Side-chain replacements in a minibinder against a small secreted protein from Dikarya

The target was a small secreted protein from Dikarya, or possibly one domain of it.

Target sequence: MRFSVTSAIAIIAGLTASGSAFVIDTFSGTNCDVVVQTGVNIWDNTCATWPEGFRSFKITVWGGSHQYAYFFAPDNCGSLPGAIGQGYVDSTTNNFRLGDCYHFNGASANAIASYAG

Starting binder sequence: SIEDRFKLHREKQRELREERGLSSEQVQKFIDVLMIAKEALGGDLSPEEMRELFEELLENFEEIKEAYLDQ

Computed backbone of the complex, before any changes:
């Protein structure tokens, strides 16, 4: 039954850390000061967009093994050379630390692409 | 292709914002429902199956919105 499946799955939306998504908080300033959105699951092999943009972020939950993220100034994920930030978001090879604030030297990101390898 | 998958996600996220009036928070919650539904179906959906799942959730949009997105 479509409704019961959808409802049951929606209840567990916060349980996505088991290797297919990482969790991020996004902020409008450069020092993780003004929240744009918190607790956001960035799923592998997706492109997530923010028309409002964000200038800083914290990773709060590790992604899957070798999961890699690209941050884009335009609100698309069409050109990897156009990324303004990138790195592994997993616990074994990551370039980020959980809870630390990262920024793009004043630039605004409008999209995140993520890969699981 | 990965590029086709990204294009699908961008297209649907724009549709959710522009045609259905969702905030970015609500869009991301909708994507969570989609990806969790994908895992409930075994996790190995083709690109066509993913598009079909997206469209099925959209057919039930008001119910998903009331139950989950308007939190």
């Amino acid at each position: 039954m479509r409704f019961s499946v959808t409802s049951a799955i929606a209840i567990i939306a916060g349980l996505t850390a088991s290797g297919s998504a990482f969790v991020i908080d996004t902020f409008s300033g450069t020092n993780c000061d003004v929240v744009v959105q918190t607790g956001v699951n960035i799923w592998d092999n997706t492109c997530a967009t923010w028309p409002e943009g964000f200038r800083s972020f914290k990773i709060t939950v590790w992604g899957g093994s070798h999961q890699y993220a690209y941050f884009f100034a335009p609100d698309n994920c069409g050109s990897l050379p156009g990324a303004i930030g990138q790195g592994y978001v997993d616990s074994t090879t990551n370039n980020f630390r959980l809870g630390d604030c990262y920024h793009f030297n004043g630039a605004s990101a409008n999209a995140i692409a993520s890969y699981a390898g | 292709s990965i590029e086709d998958r990204f294009k699908l996600h961008r297209e649907k996220q724009r549709e959710l914002r522009e045609e259905r009036g969702l905030s970015s928070e609500q869009v991301q919650k909708f994507i969570d429902v989609l990806m969790i539904a994908k895992e409930a179906l075994g996790g190995d959906l083709s690109p066509e199956e993913m598009r079909e799942l997206f469209e099925e959730l959209l057919e039930n949009f008001e119910e998903i919105k009331e139950a989950y997105l308007d939190q």

All structures and outcomes were computed rather than measured, so every statement about binding is a prediction drawn from a modelled interface.

1. The first mutant, F6M, replaced the binder's Phe6, whose ring lay in helix 1 against target Asn45, Thr46, Cys47, Cys77, Ala113 and Tyr115. The modelled interface deteriorated relative to the starting design, which remained the running best. The mutant could not be placed on the target with confidence. Methionine is also hydrophobic, but its slim, flexible chain probably filled this broad patch less well than a flat ring.

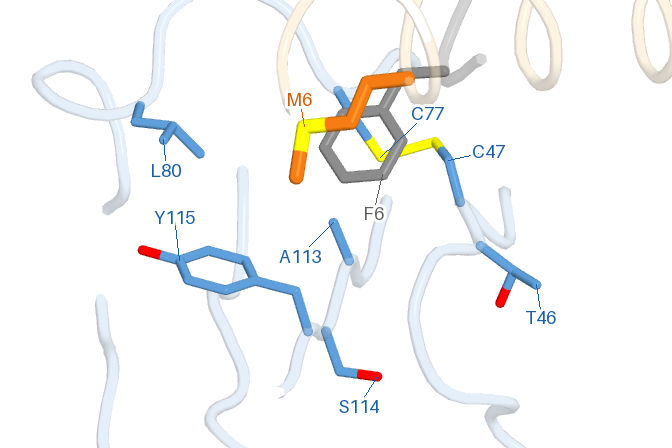
F6M near target Thr46, Cys47, Cys77 and Tyr115, with the old side chain in gray, the new one in orange and target residues in blue. Each close-up shows one of several predicted models, with close polar atoms joined by dashes; the description keeps to bonds found in a majority of the models.

2. R17V altered the binder's Arg17, in helix 1, which hydrogen-bonded to the backbone and side chain of target Thr49 and rested against Pro51. A large deterioration of the modelled interface followed, and no reliable binding geometry emerged. Valine is short and has no side-chain hydrogen-bond donor, so it presumably could not maintain the link to Thr49.

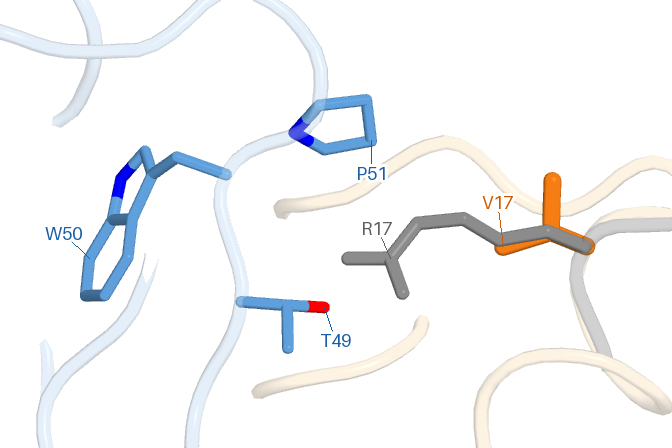
R17V beside target Thr49, Trp50 and Pro51.

3. R17Y put an aromatic ring in place of the same arginine, the binder's contact with target Thr49 and Pro51. The modelled interface deteriorated sharply, leaving the binder's position uncertain. Tyrosine is large and can donate a hydrogen bond, but its rigid ring may have been unable to present that donor where the flexible arginine did.

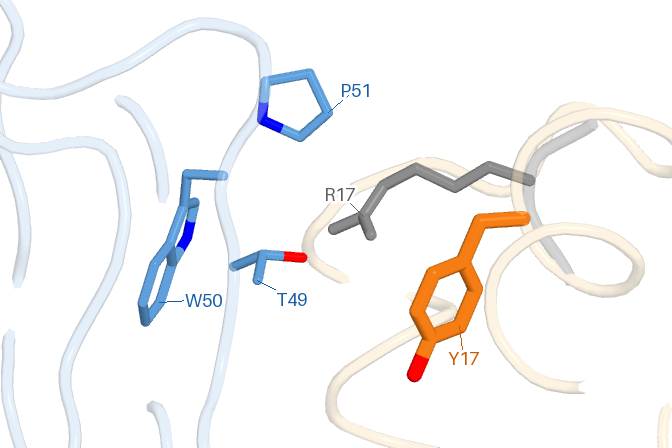
R17Y laid onto the earlier design's pose, with target Thr49, Trp50 and Pro51.

4. In R17T, a small hydroxyl-bearing residue replaced the binder arginine that reached target Thr49 and Pro51. Relative to the running best, the modelled interface deteriorated, and the complex was not confidently predicted. Threonine was probably too short to span the gap, although its polarity may explain why it cost less than the similarly shaped valine.

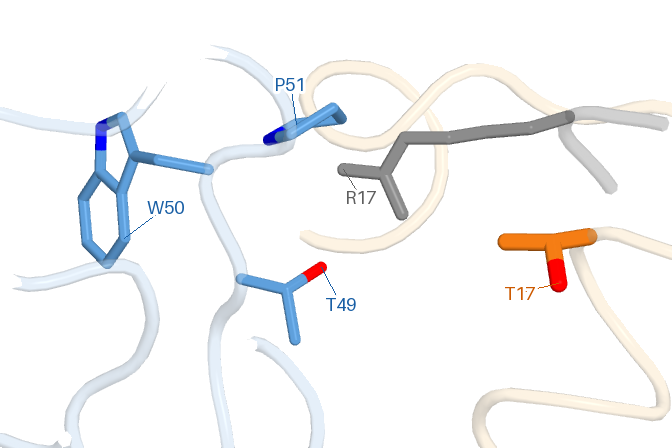
R17T with target Thr49, Trp50 and Pro51.

5. I36P changed the binder's Ile36, a helix 2 residue in nonpolar contact with target Ile12 and Trp43. The modelled interface deteriorated greatly, with no dependable placement of the binder. Proline lacks the amide hydrogen needed within a helix, so it may have distorted helix 2 as well as removing the isoleucine's contacts.

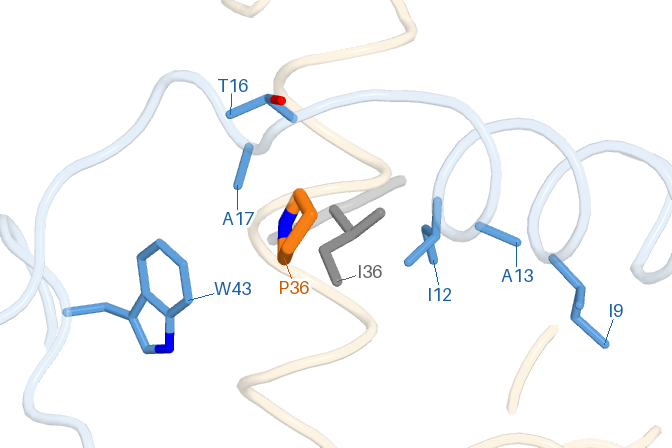
I36P near target Ile12, Ala17 and Trp43.

6. I2V removed a methylene group from the binder's Ile2, which touched target Asn45 and Tyr115 from the start of helix 1. The modelled interface was essentially unchanged, and the replacement was not kept. Val2 retained only Tyr115, while binder Leu41 and Glu63 gained contacts with target Met1 and Val5, respectively. The contact with Asn45 thus appeared dispensable.

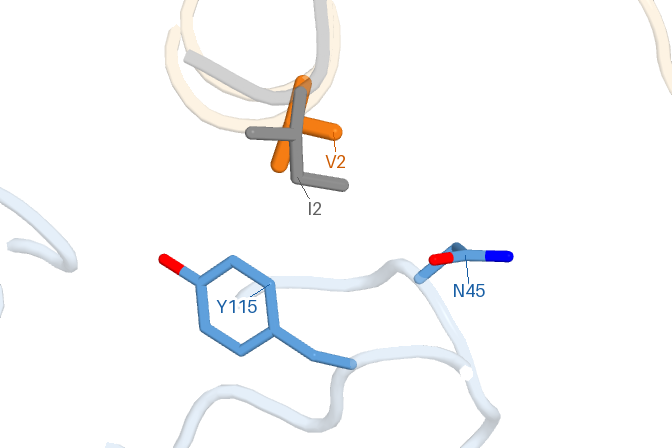
I2V beside target Asn45 and Tyr115.

7. The S24Y mutant enlarged the binder's Ser24, in helix 2, which formed a hydrogen bond with Glu52 in a target loop. Here the modelled interface deteriorated, and the arrangement of the two chains became uncertain. Tyrosine retains a hydroxyl but holds it much farther from the backbone, probably too far for a site that suited serine.

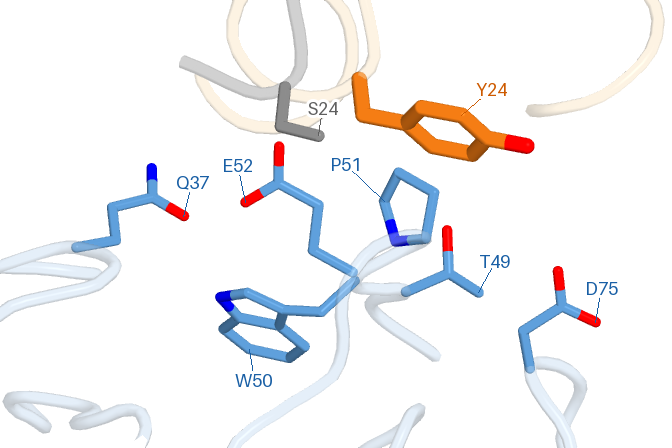
S24Y among target Gln37, Trp50, Pro51 and Glu52.

8. E63L made a hydrophobic residue of the binder's Glu63, which lay in helix 3 and had no consistent contact with the target. The modelled interface held steady, so the running best kept its glutamate. Leu63 met target Ile9, and binder Glu39 came against target Gly19. These additions apparently contributed little, perhaps because they lay outside the main binding surface.

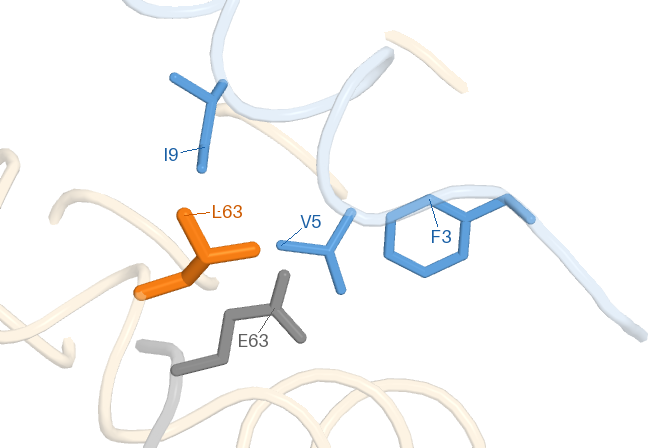
E63L near target Phe3, Val5 and Ile9.

9. R17I exchanged the binder's Arg17, hydrogen-bonded to target Thr49 and lying against Pro51, for a branched hydrocarbon. The deterioration of the modelled interface was severe, and no trustworthy complex was obtained. Isoleucine might have been expected to suit a proline surface, but like valine it offered Thr49 no polar partner, which was probably the greater need.

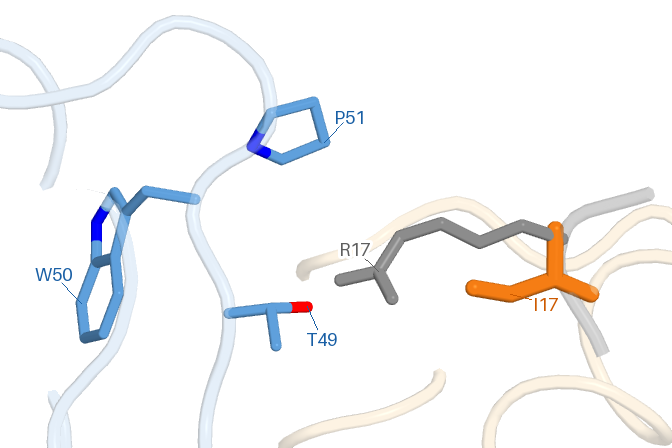
R17I alongside target Thr49, Trp50 and Pro51.

10. Q13F replaced the binder's Gln13, in helix 1, which hydrogen-bonded to the backbone of target Cys47 and Thr49. The modelled interface deteriorated markedly, and the binder had no well-defined position. A glutamine amide can both donate and accept hydrogen bonds, which suits an exposed strand edge. Phenylalanine probably left those backbone groups unpaired and may also have crowded them.

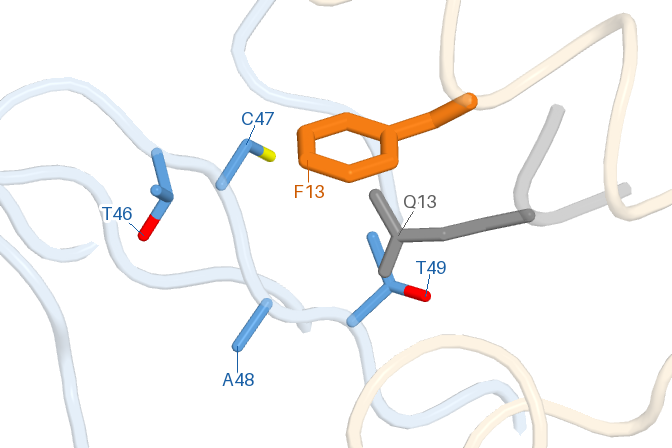
Q13F beside target Thr46, Cys47, Ala48 and Thr49.

11. S24R substituted a long, positively charged side chain for the binder serine that hydrogen-bonded to target Glu52. This caused the modelled interface to deteriorate steeply, and the mode of binding was left unresolved. A salt bridge with Glu52 was conceivable, but the result suggested that room mattered more than complementary charge at this position.

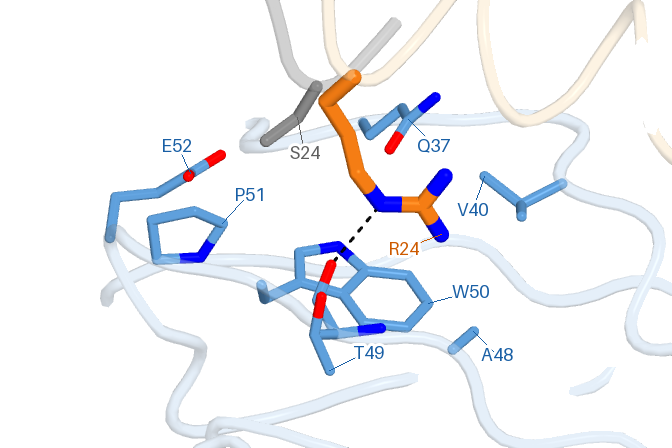
S24R among target Gln37, Trp50, Pro51 and Glu52.

12. Q28H introduced an imidazole ring at the binder's Gln28, in helix 2, where the glutamine touched target Val40. The modelled interface improved greatly, and this mutant became the running best. His28 kept the Val40 contact, lay against target Trp50, and hydrogen-bonded to Gln37 and the backbone of Thr49. The ring probably suited this mixed site by providing a flat packing surface and polar nitrogens together.

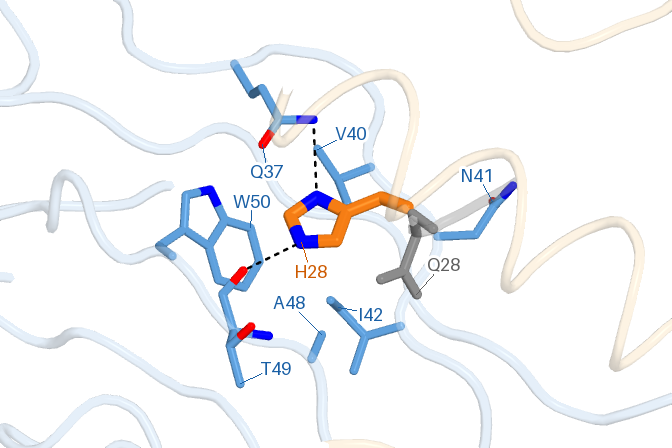
Q28H among target Gln37, Val40, Thr49 and Trp50.

13. S24T, made on the design carrying His28, added a methyl group to the binder serine paired with target Glu52. The modelled interface showed no appreciable change, and Ser24 was retained. Thr24 preserved the hydrogen bond and fitted against target Trp50 and Glu52, while binder Glu3 reached target Gly78. Keeping a hydroxyl close to the backbone seemed to be sufficient.

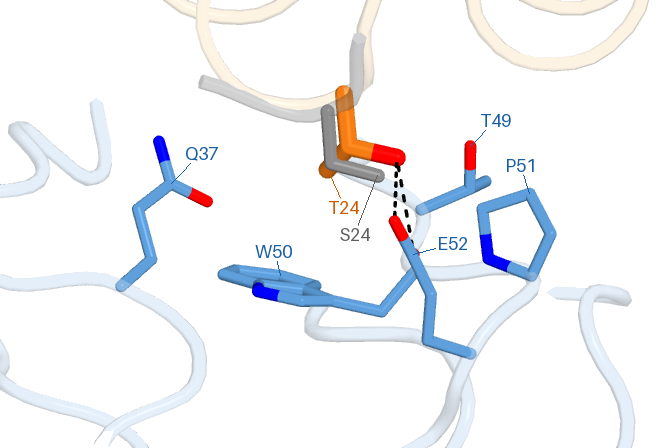
S24T with target Trp50, Pro51 and Glu52.

14. R17Q placed a shorter, neutral amide at the binder's Arg17, which still engaged target Thr49 and Pro51. Compared with the running best, the modelled interface deteriorated. Gln17 stayed against Pro51 but made no hydrogen bond to Thr49. This suggested that the proline contact alone was insufficient and that a polar group helped fully only if it could reach Thr49.

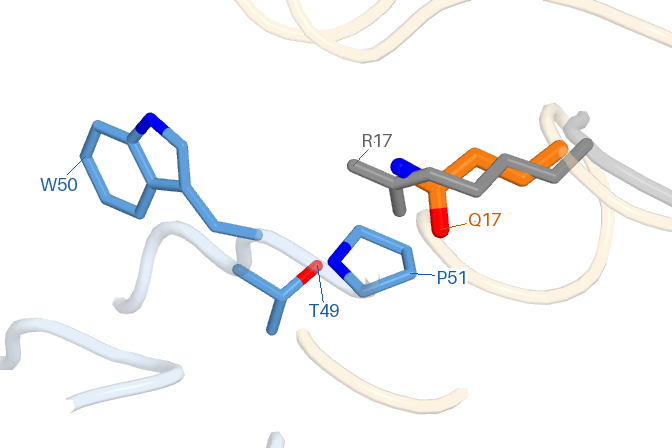
R17Q next to target Thr49, Trp50 and Pro51.

15. R17D shortened the binder's Arg17, the partner of target Thr49 and Pro51, and reversed its charge. The modelled interface deteriorated substantially. Asp17 only grazed Pro51, and binder Arg5 lost a contact it had in the running best with target Asn45. A short carboxylate cannot donate a hydrogen bond to a backbone carbonyl, and it may also have been repelled by target Glu52 nearby.

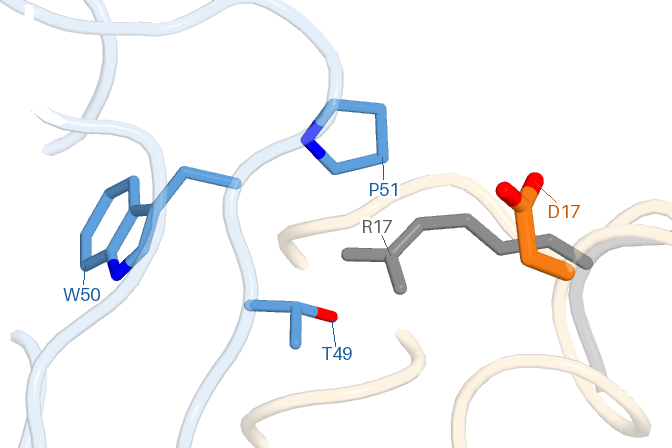
R17D facing target Thr49, Trp50 and Pro51.

16. In S24H, an imidazole took the place of the binder hydroxyl that bonded to target Glu52. The result was a pronounced deterioration of the modelled interface. His24 made only glancing contact with target Val36, Gln37, Pro51 and Glu52, and binder Arg17 lost its hydrogen bond to the Thr49 backbone. As with tyrosine and arginine, bulk was the likely cause, here apparently disturbing a neighbouring interaction too.

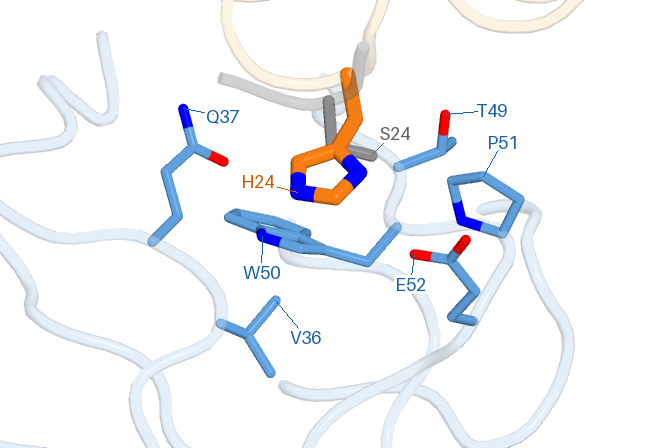
S24H among target Val36, Gln37, Pro51 and Glu52.

17. M35Q gave a polar tip to the binder's Met35, which rested in helix 2 against target Trp43 and Thr46. The modelled interface stayed much the same, and the replacement was not carried forward. Gln35 touched only Trp43, binder Ile36 lost its contact with that tryptophan, and binder His28 gained packing against target Gln37. Glutamine's similar length may have let it stand in for methionine.

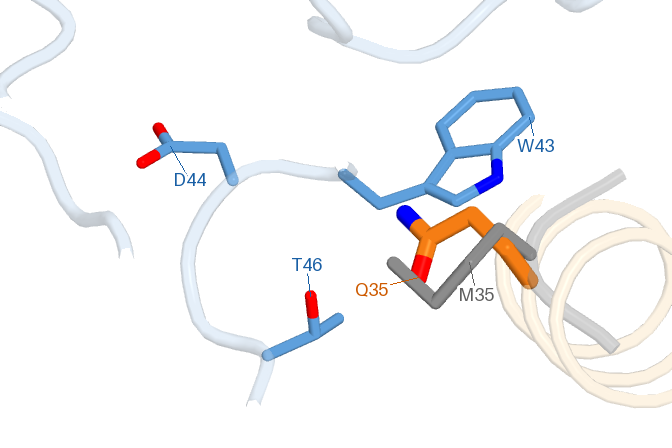
M35Q near target Trp43, Asp44 and Thr46.

18. R10A cut back the binder's Arg10, in helix 1, which in the running best leaned on target Cys47 and Asn76. The modelled interface improved by a wide margin, making this mutant the new running best. Ala10 touched only Asn76, but binder Glu3 now lay against target Gly78 and Leu80 and hydrogen-bonded to the Leu80 backbone. Binder Ile2 and Arg5 lost contact with target Asn45. Removing a long side chain that made no hydrogen bond to the target may have let helix 1 settle toward the loop containing Gly78.

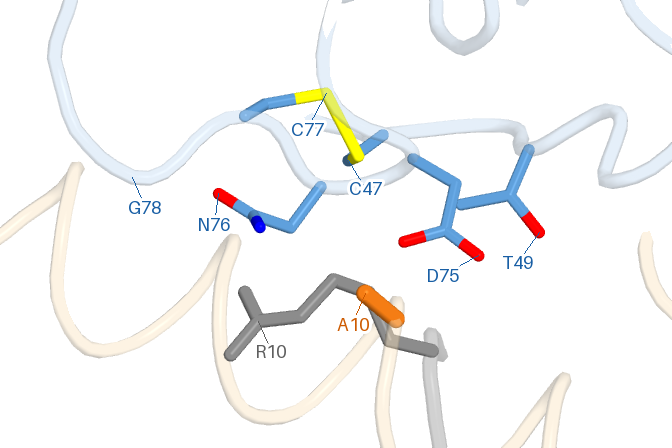
R10A beside target Cys47, Asn76, Cys77 and Gly78.

19. I36M placed an unbranched hydrophobic chain at the binder's Ile36, which in the design carrying Ala10 and His28 touched only target Trp43. The modelled interface neither improved nor deteriorated appreciably, so Ile36 stayed. Met36 contacted target Ile12 and Ala17 as well as Trp43. Unlike proline, methionine suits a helix, which may explain why it was tolerated, but its extra contacts brought no evident benefit.

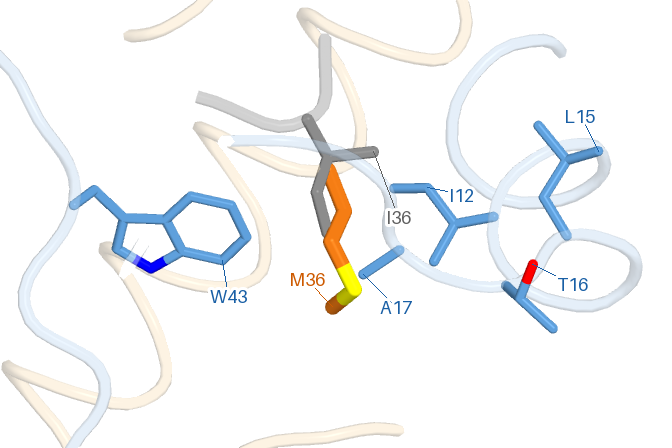
I36M near target Ile12, Ala17 and Trp43.

The best design overall was R10A/Q28H, whose modelled interface was confidently predicted and greatly improved over that of the starting design.

Final binder sequence: SIEDRFKLHAEKQRELREERGLSSEQVHKFIDVLMIAKEALGGDLSPEEMRELFEELLENFEEIKEAYLDQ

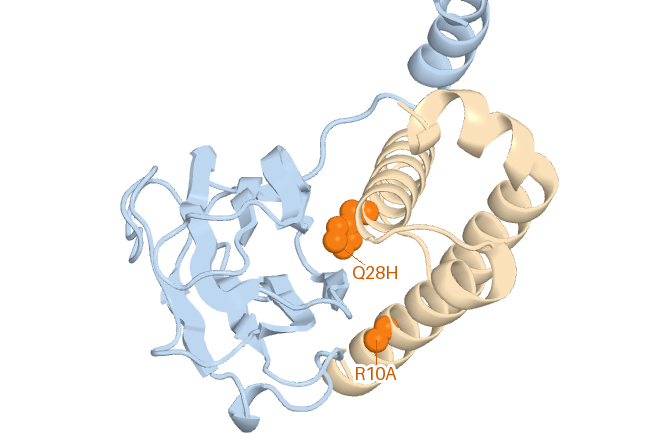
The whole final complex, with the target in pale blue, the binder in pale orange and the side chains that differ from the start as orange spheres.

Taken together, the predictions favored a binder that satisfied the target strand around Cys47 and Thr49 with polar side chains of the right reach. Binder Gln13 and Arg17 did this from helix 1, and no tested substitute matched either. On helix 2, histidine was favored over glutamine at position 28, where it hydrogen-bonded to target Gln37 and Thr49 and covered Val40 and Trp50. Binder Asp32 hydrogen-bonded to target Asn41 and Trp43, although its importance was not tested.

The predictions also favored an aromatic ring at binder position 6, against the patch around target Cys47, Cys77 and Tyr115. Small residues were preferred at two other sites: alanine at position 10, facing target Asn76, and serine or threonine at position 24, facing Glu52. Binder positions 2, 35, 36 and 63 each tolerated a replacement without gain, so added contacts alone did not imply stronger predicted binding. The changes to avoid, on these predictions, were bulk at position 24, a long arginine at 10, loss of the ring at 6, phenylalanine at 13, proline at 36, and any side chain at 17 unable to hydrogen-bond to target Thr49.